Client: The surface the binder covers is a mostly helical face of an anti-sigma factor antagonist from Micromonosporaceae, where greasy patches alternate with charged side chains. The binder is an antibody Fv, with a VH and a VL. Every structure and every binding outcome discussed here comes from a prediction model, not from a laboratory measurement. Residues are numbered sequentially along each chain.
Target sequence: MTSINGRWSHRICRDGATATVALSGELDMTADPALTALLTAELDHPGTEEVRADLHAVTFIDSWTISTLVRTYRAAHAGGRRFVVTQPHGHVRRVLDVAGVLATLTAPPA
Starting VH and VL: VH: EVQLVQSGAEVKKPGASVKVSCKASGYTFLDYAIHWVRQAPGQGLEWMGRIMIFLAFTNYAQKFQGRVTMTRDTSISTAYMELSRLRSDDTAVYYCARDPANYWGQGTLVTVSS VL: QSVLTQPPSVSEAPRQRVTISCSGSSSNIGDLLFHWYQQLPGKAPKLLIYYNNRRPAGVSDRFSGSKSGTSASLAISGLQSEDEADYYCAASHYSGIPLVFGGGTKLTVL

Computed backbone of the complex, before any changes:
């Protein structure tokens, strides 16, 4: 689904207890509240134990979107579920690393 | 409503340290980073660094590396900035601001004089 | 070391339009995001424009921003006496850090 301003879109793929939210395009503060609602809905989906936010097609991320990912991570783990970011690359990976969240958000399951 | 309330003005001698507090309310403290920015009298704004509250991860401006420490106490929703080895050109108003710098504290004047 | 250069002062008559410039030096990274802050006497800065040309909720549409290459511009239309303030441009990378400020511009409404 493409956002109202056309800057980003998403696709959901479910496999067992894992929901993967494949995000595409440019993620900035205008992605909220839609991005928060999307990720929260997948965490709350019955039978879901893990939500993956896949960033392989994301070309831009900012500090406001980083805050959204951190909030989602905290909410998931407080509720006994996992939230993980997968496939950040290039500049997006560097932005997450500079912000100090890369290791935490991409940590593999135990 | 989002509020950042800072500690009161301080007078320090050269060589001392100062620790300014910034108490947050009206939002979930762990969800956001805090920036520290200072402004010397009659001068512009100068970024000092940022702390990502959840992980206590810090990024400091090169000018302050080695003299500044940014911490927080999550039990009282309070961020701290400590600047050591003070000198007279550290006299400034020190601000905290919630990332992405759209809510600011009221500022704390720190005066360094002999 | 990044430097953002602003004129020290600008002035204009009530109800007119003024533009404040902000120029990056060759030491600036070219793909920066520009922001603008208003600082009233004795007050903390207030965000007027972020990401080059966007306004936060509650900021009048009399304020507009633009970017061209490594330079940015703030325009204020319909000048009011309440607009007398210092105006700072700022630049950041996508992560929101570092945050670099210009020297500030004092606006006088004659």
């Amino acid at each position: 689904m493409t956002s109202i301003n056309g800057r980003w879109s998403h696709r959901i793929c479910r496999d067992g207890a894992t929901a993967t939210v494949a995000l595409s395009g440019e993620l900035d503060m205008t992605a909220d509240p839609a991005l928060t609602a999307l990720l929260t809905a997948e965490l709350d989906h019955p039978g879901t134990e893990e939500v993956r936010a896949d960033l392989h097609a994301v070309t831009f991320i900012d500090s406001w979107t980083i805050s959204t990912l951190v909030r989602t991570y905290r909410a998931a783990h407080a509720g006994g579920r996992r939230f993980v970011v997968t496939q950040p690359h290039g500049h997006v990976r560097r932005v997450l690393d500079v912000a100090g969240v890369l290791a935490t958000l991409t940590a593999p399951p135990a | 409503e989002v509020q950042l309330v800072q500690s009161g003005a301080e007078v320090k001698k050269p060589g001392a340290s100062v620790k300014v507090s910034c108490k947050a309310s009206g939002y979930t403290f762990l969800d956001y980073a805090i920036h520290w920015v200072r402004q010397a009298p009659g001068q512009g704004l100068e970024w000092m660094g940022r702390i990502m509250i959840f992980l206590a991860f810090t990024n400091y401006a090169q000018k302050f590396q080695g003299r500044v420490t940014m911490t927080r106490d999550t039990s009282i929703s309070t961020a701290y900035m400590e600047l050591s080895r003070l000198r007279s050109d550290d006299t400034a108003v020190y601000y905290c601001a919630r990332d992405p710098a759209n809510y600011w504290g009221q500022g704390t004047l720190v005066t360094v004089s002999s | 070391q990044s430097v953002l250069t602003q004129p020290p002062s600008v002035s204009e008559a009530p109800r007119q339009r003024v533009t404040i410039s902000c120029s990056g030096s060759s030491s600036n990274i070219g793909d920066l995001l520009f922001h603008w802050y208003q600082q009233l006497p004795g007050k903390a800065p207030k965000l007027l424009i972020y990401y080059n040309n966007r306004r936060p909720a509650g900021v009048s549409d009399r304020f507009s921003g633009s970017k061209s290459g490594t330079s940015a511009s703030l325009a204020i239309s319909g000048l009011q006496s309440e607009d007398e303030a210092d105006y700072y441009c700022a630049a950041s990378h996508y992560s929101g850090i570092p945050l670099v400020f210009g020297g500030g511009t004092k606006l006088t409404v004659l």
What does this starting Fv touch?

Consultant: In the predicted complex, VH lies along two helical stretches of the target. CDR-H1 meets Arg71 and Arg74, with VH Asp31 forming a salt bridge to Arg74. CDR-H2 brings Phe54 against Val70, Tyr73 and Arg74, and Phe57 against Ala99 and Gly100. CDR-H3 reaches Ser63 and Trp64. VL covers the neighboring edge, around Met29, Phe60, Asp62 and Val98, and its Arg54 forms a salt bridge with the target's Asp28.

Client: Take the starting Fv as the reference. What happens with VH p.Met52Glu in CDR-H2 and VL p.Ser95Gly in CDR-L3 together?

Consultant: VH Met52 makes only slight contact with the target's Ala99 and Val101, and VL Ser95 is similarly marginal near Ser63, Val95 and Val98. The double mutant ranks better in the calculation and becomes the reference, so both replacements are carried forward. Glu52 now rests against Val101, and Gly95 forms a backbone-to-backbone hydrogen bond with Ser63, a bond that VL Tyr94 made before. VH Asp31 also gains a salt bridge to Arg71. These shifts don't clearly explain the gain, and the two replacements can't be credited separately.

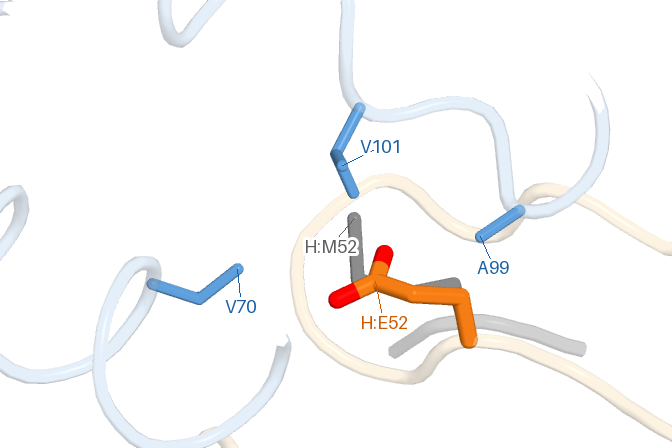
VH p.Met52Glu near the target's Val70, Ala99 and Val101, with the old side chain in gray, the new one in orange and the target's residues in blue. Only one of the repeated predictions is pictured each time, with dashes for its possible hydrogen bonds; the text follows the consensus of the predictions, so the two can differ.

Client: Staying in CDR-H2, what about VH p.Arg50Val combined with VH p.Phe54Glu?

Consultant: In the reference, the Arg50 side chain hydrogen-bonds to the backbone of the target's Ala99 and lies against that residue, while Phe54 sits on Val70, Tyr73 and Arg74. This pair is strongly disfavored by the calculation, and the reference stays. The model no longer places the mutant with confidence, so no new contacts can be read. Valine can't form arginine's side-chain hydrogen bond, and glutamate lacks phenylalanine's aromatic surface; either loss may contribute, but the pair doesn't separate them.

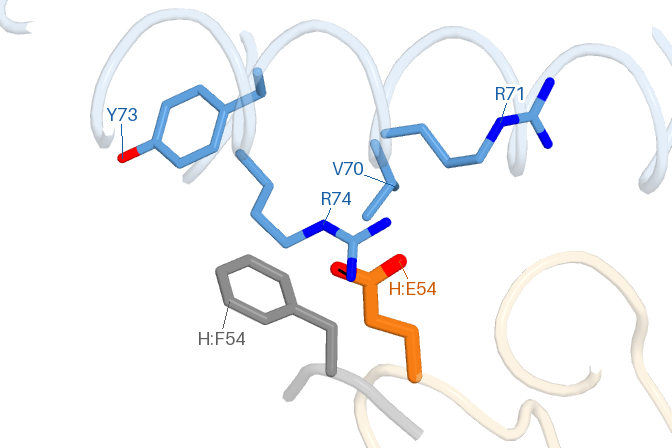
VH p.Phe54Glu near the target's Val70, Arg71, Tyr73 and Arg74.

Client: And in CDR-H3, VH p.Asp99Arg?

Consultant: Asp99 hydrogen-bonds to the target's Ser63. The replacement is predicted to diminish binding by a wide margin, so the reference is unchanged. Here too the predicted pose is too uncertain to show what Arg99 would touch. A likely reason is that arginine is much larger than aspartate and carries the opposite charge, so it is a poor stand-in beside Ser63.

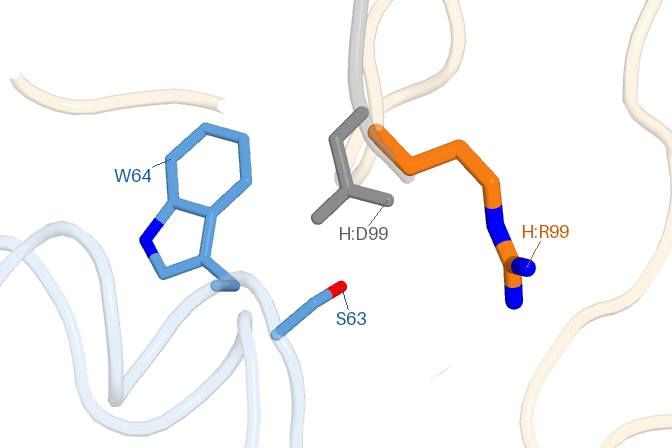
VH p.Asp99Arg near the target's Ser63 and Trp64, with the mutant laid onto the earlier design's pose.

Client: What does VH p.Asp31Ser do in CDR-H1?

Consultant: Asp31 does several jobs in the reference. Its backbone hydrogen-bonds to the target's Ser67, and its side chain forms salt bridges with Arg71 and Arg74 while resting against Arg71. With serine, the mutant ranks worse and is set aside. Ser31 keeps the backbone bond and still touches Arg71, but both salt bridges are gone. That fits the chemistry: serine is neutral and can't pair with the two arginines as aspartate does.

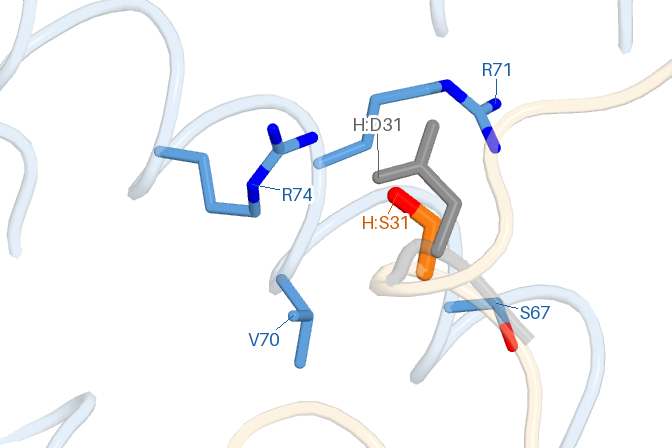
VH p.Asp31Ser near the target's Ser67, Val70, Arg71 and Arg74.

Client: Next, VH p.Asn59Pro in CDR-H2 with VL p.Leu33Met in CDR-L1?

Consultant: The Asn59 side chain hydrogen-bonds to the backbone of the target's Val98, and VL Leu33 sits against Phe60. Together the replacements are predicted to impair binding, and neither is kept. Pro59 holds no lasting contact with the target, whereas Met33 still meets Phe60. VH Arg50 also loses its packing on Ala99, and VH Glu52 its contact with Val101. Proline's side chain can't hydrogen-bond, which may account for part of the drop, though the pair leaves the shares unresolved.

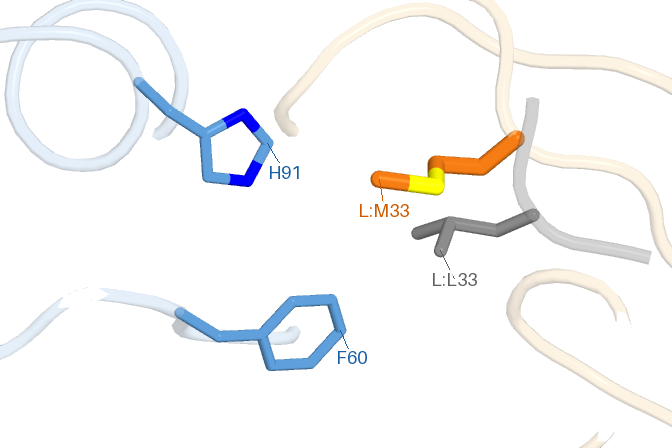
VL p.Leu33Met near the target's Phe60 and His91.

Client: How does VH p.Phe57Ile fare, also in CDR-H2?

Consultant: Phe57 covers the target's Ala99 and Gly100. The calculation puts this mutant far below the reference, which remains in place. Ile57 leans on Gly100 and Val101 instead, and the contact with Ala99 disappears. Nearby, VH Tyr32 lets go of Ser67, Arg50 of Ala99 and Glu52 of Val101, while VL Tyr94 picks up Phe60. Isoleucine is still greasy, so the broad aromatic ring is probably what this spot misses.

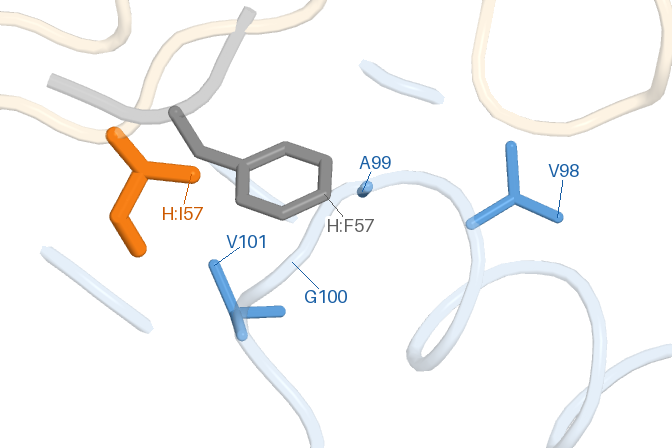
VH p.Phe57Ile near the target's Val98, Ala99, Gly100 and Val101.

Client: Back in CDR-H1, what about VH p.Tyr32Phe?

Consultant: Tyr32 rests against the target's Ser67. Losing only its hydroxyl is predicted to improve binding, and this mutant becomes the new reference. Phe32 touches Trp64 as well as Ser67, although the model drops the hydrogen bond from Arg50 to the backbone of Ala99. A plausible reading is that the less polar ring suits the company of Trp64.

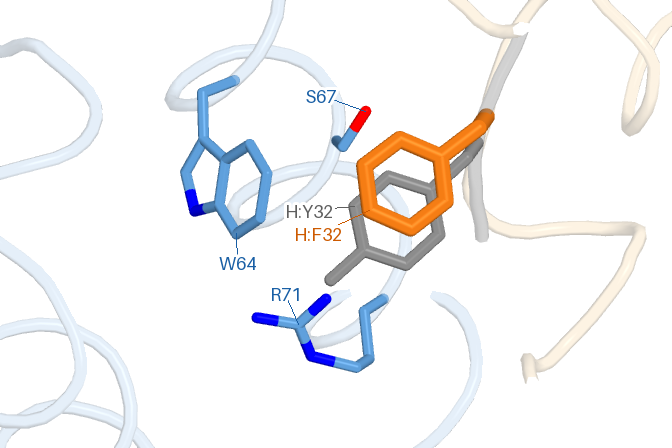
VH p.Tyr32Phe near the target's Trp64, Ser67 and Arg71.

Client: With Phe32 in place, what of VH p.Ala101Leu in CDR-H3 and VL p.Pro56Leu in CDR-L2?

Consultant: Neither original residue has a lasting contact with the target. The calculation sees almost no difference between this mutant and the reference, so the reference is retained. Leu101 still reaches nothing, Leu56 only grazes Met29, and the hydrogen bond from VH Arg50 to Ala99 returns. Extra greasy bulk probably adds little where it finds so little target surface.

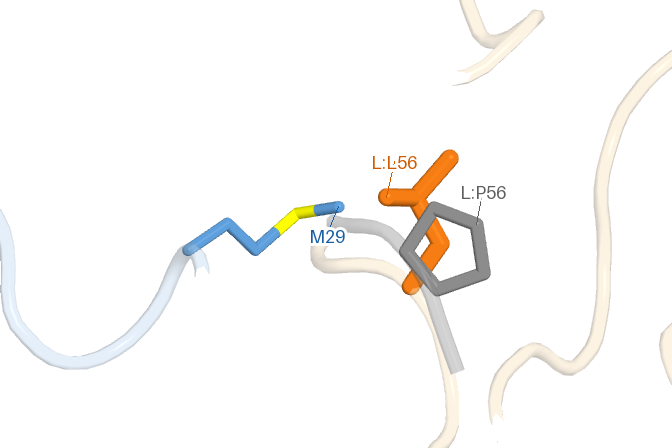
VL p.Pro56Leu near the target's Met29.

Client: Now VH p.Asp31Phe in CDR-H1 with VH p.Pro100Ile in CDR-H3?

Consultant: In the current reference, Asp31 keeps its backbone bond to the target's Ser67, its contact with Arg71 and a salt bridge to Arg74. Pro100 lies against Trp64. The double mutant ranks far worse, and both replacements are dropped. Its placement on the target is too uncertain to compare contacts. Phenylalanine has no charge to offer Arg74, consistent with the weaker result for serine at the same position, but the part played by Ile100 remains unknown.

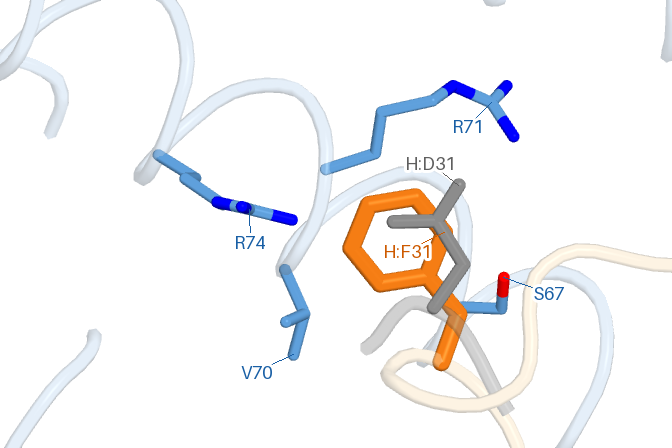
VH p.Asp31Phe near the target's Ser67, Val70, Arg71 and Arg74.

Client: On the light chain, what does VL p.Tyr50Leu do at the framework edge beside CDR-L2?

Consultant: Tyr50 sits on the target's Met29. The replacement leaves predicted binding essentially level, and the reference holds its place. Leu50 covers Met29 too, which may be why so little changes: both side chains offer it a greasy surface. Elsewhere the exchanges are mixed. VH Arg50 regains its bond to the backbone of Ala99, while VH Phe32 loses Ser67, VL Tyr51 loses Phe60 and VL Arg54 loses a salt bridge to Glu26.

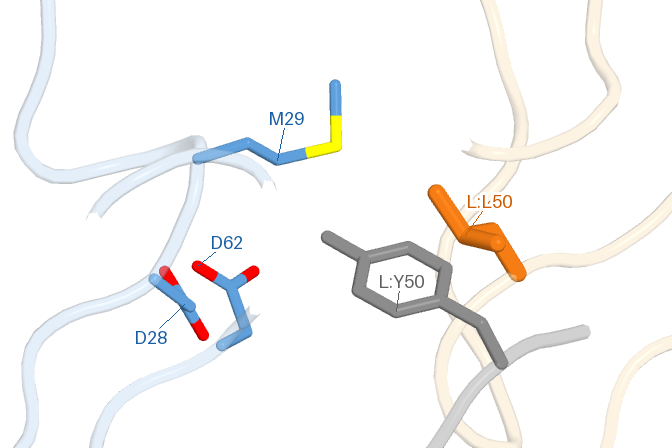
VL p.Tyr50Leu near the target's Asp28, Met29 and Asp62.

Client: What if VH p.Phe54Gln in CDR-H2 comes with VL p.Tyr94Asp in CDR-L3?

Consultant: Phe54 still sits on the target's Val70, Tyr73 and Arg74, and VL Tyr94 touches Arg94, Val95 and Val98. The pair is predicted to impair binding severely, and the reference stands. Once more, the model gives no reliable position from which to read new contacts. Both replacements trade an aromatic ring for a smaller polar side chain, a likely cost against these partly greasy patches, but the result can't be divided between them.

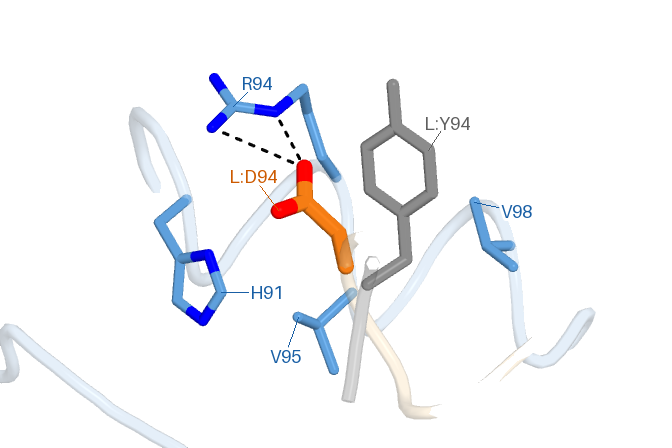
VL p.Tyr94Asp near the target's His91, Arg94, Val95 and Val98.

Client: Returning to CDR-L1, what about VL p.Leu33Asp?

Consultant: Leu33 rests against the target's Phe60. The aspartate mutant is favored by the calculation and takes over as the reference. Asp33 itself has no lasting contact with the target, so the benefit can't be traced to a direct interaction. The model does show VL Tyr50 gaining a hydrogen bond to Asp62, and VH Arg50 recovering its bond to the backbone of Ala99. Why a charge here should help is not evident from the contacts.

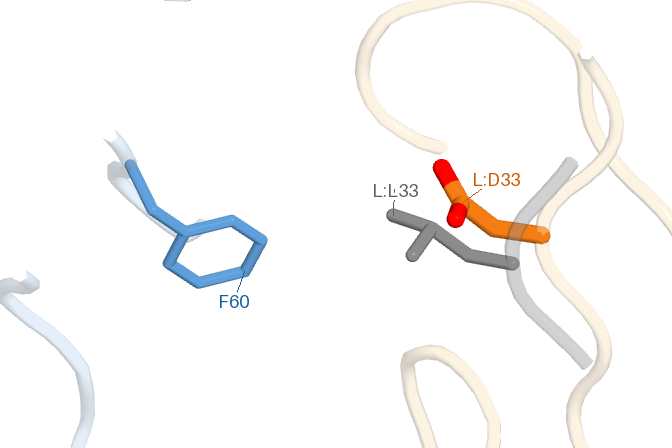
VL p.Leu33Asp near the target's Phe60.

Client: On that background, what do VH p.Phe57His in CDR-H2 and VH p.Pro100Met in CDR-H3 do?

Consultant: Phe57 covers the target's Ala99 and Gly100, and Pro100 meets Trp64. Together, the replacements are predicted to diminish binding, so the reference keeps both original residues. His57 still touches Gly100 but not Ala99, and Met100 has no lasting contact. VL Tyr94 gains His91, while VL Tyr50 loses its bond to Asp62. Histidine is aromatic but smaller and more polar than phenylalanine, which may hurt here; the contribution of Met100 can't be isolated.

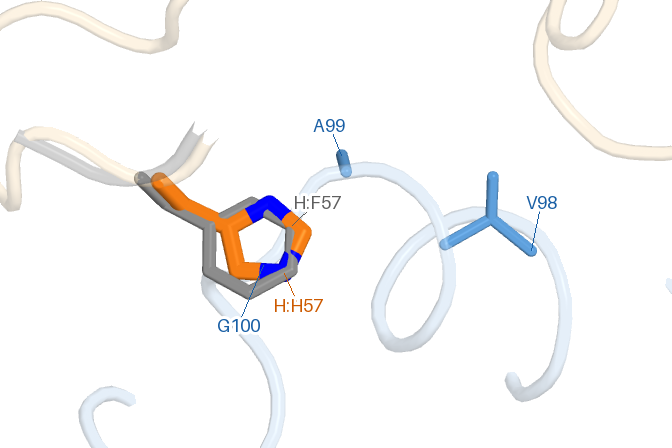
VH p.Phe57His near the target's Val98, Ala99 and Gly100.

Client: And VH p.Leu30Phe in CDR-H1?

Consultant: Leu30 lies against the target's Arg74. The mutant ranks worse, and leucine is kept. Phe30 meets the same arginine, so the contacts don't explain the decline.

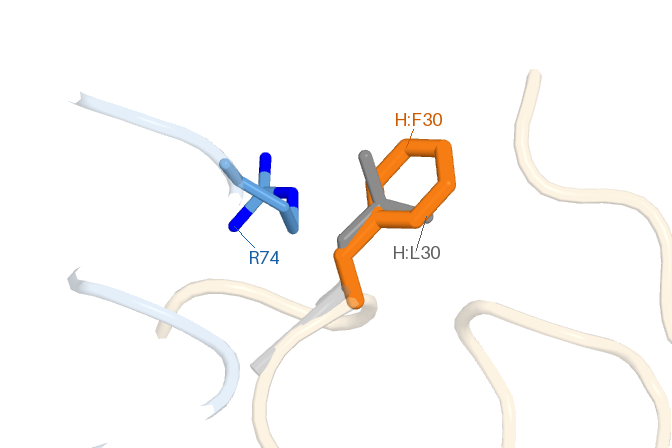
VH p.Leu30Phe near the target's Arg74.

Client: What about VL p.Leu99Val in CDR-L3?

Consultant: Leu99 has no lasting contact with the target. Predicted binding is practically unchanged, and the reference stays as it is. Val99 doesn't reach the target either, so a small trim between two greasy side chains plausibly matters little.

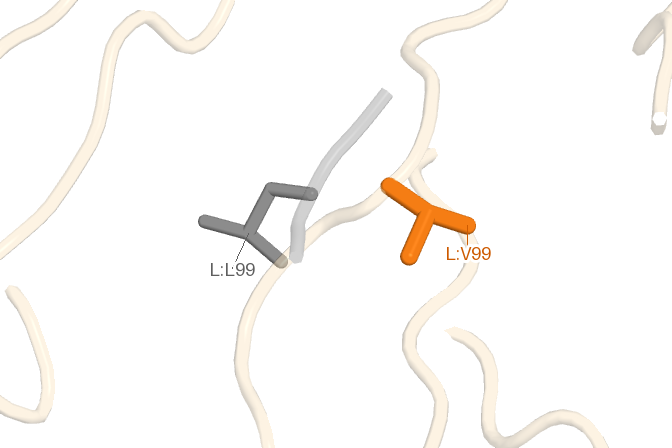
VL p.Leu99Val, with no target residue close enough to be drawn.

Client: Which design stands as the overall best, and what does it carry?

Consultant: It is the mutant that introduced VL p.Leu33Asp. It also carries VH p.Met52Glu, VH p.Tyr32Phe and VL p.Ser95Gly, and it is predicted to bind far better than the starting Fv.
Final VH and VL: VH: EVQLVQSGAEVKKPGASVKVSCKASGYTFLDFAIHWVRQAPGQGLEWMGRIEIFLAFTNYAQKFQGRVTMTRDTSISTAYMELSRLRSDDTAVYYCARDPANYWGQGTLVTVSS VL: QSVLTQPPSVSEAPRQRVTISCSGSSSNIGDLDFHWYQQLPGKAPKLLIYYNNRRPAGVSDRFSGSKSGTSASLAISGLQSEDEADYYCAASHYGGIPLVFGGGTKLTVL

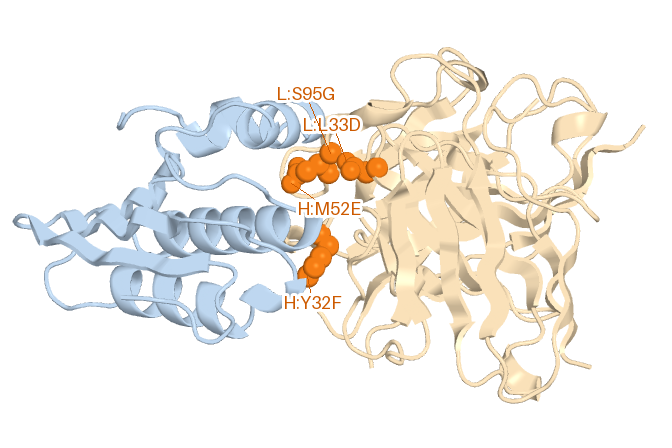
The whole final complex, with the target in pale blue, the binder in pale orange and the side chains that differ from the start shown as orange spheres.

Client: What, then, does this target want from a binder?

Consultant: The predictions favor a heavy chain that matches each patch of the helical face. Opposite Arg71 and Arg74, VH position 31 wants an acidic side chain: serine alone costs binding, and phenylalanine fares badly in a pair. Position 32 favors phenylalanine over tyrosine near Trp64, and position 30 favors leucine over phenylalanine. Over Ala99 and Gly100, position 57 wants phenylalanine; isoleucine is much worse, and histidine loses ground alongside a second change. Position 99 wants aspartate by Ser63, and arginine should be avoided there.

Other lessons are less certain because the replacements came in pairs. Keeping Phe54 on the Val70, Tyr73 and Arg74 patch looks prudent, as does keeping VH Arg50, Asn59 and Pro100, and VL Tyr94. Glu52 in VH and Gly95 in VL are favored together, with their shares unknown. In VL, aspartate at position 33 is favored for reasons the contacts don't show, while position 50 accepts tyrosine or leucine over Met29. Changes away from the target, such as leucine to valine at VL position 99, are expected to matter little. Above all, the predictions advise against removing the negative charge facing the arginines or the broad aromatic ring over Ala99 and Gly100.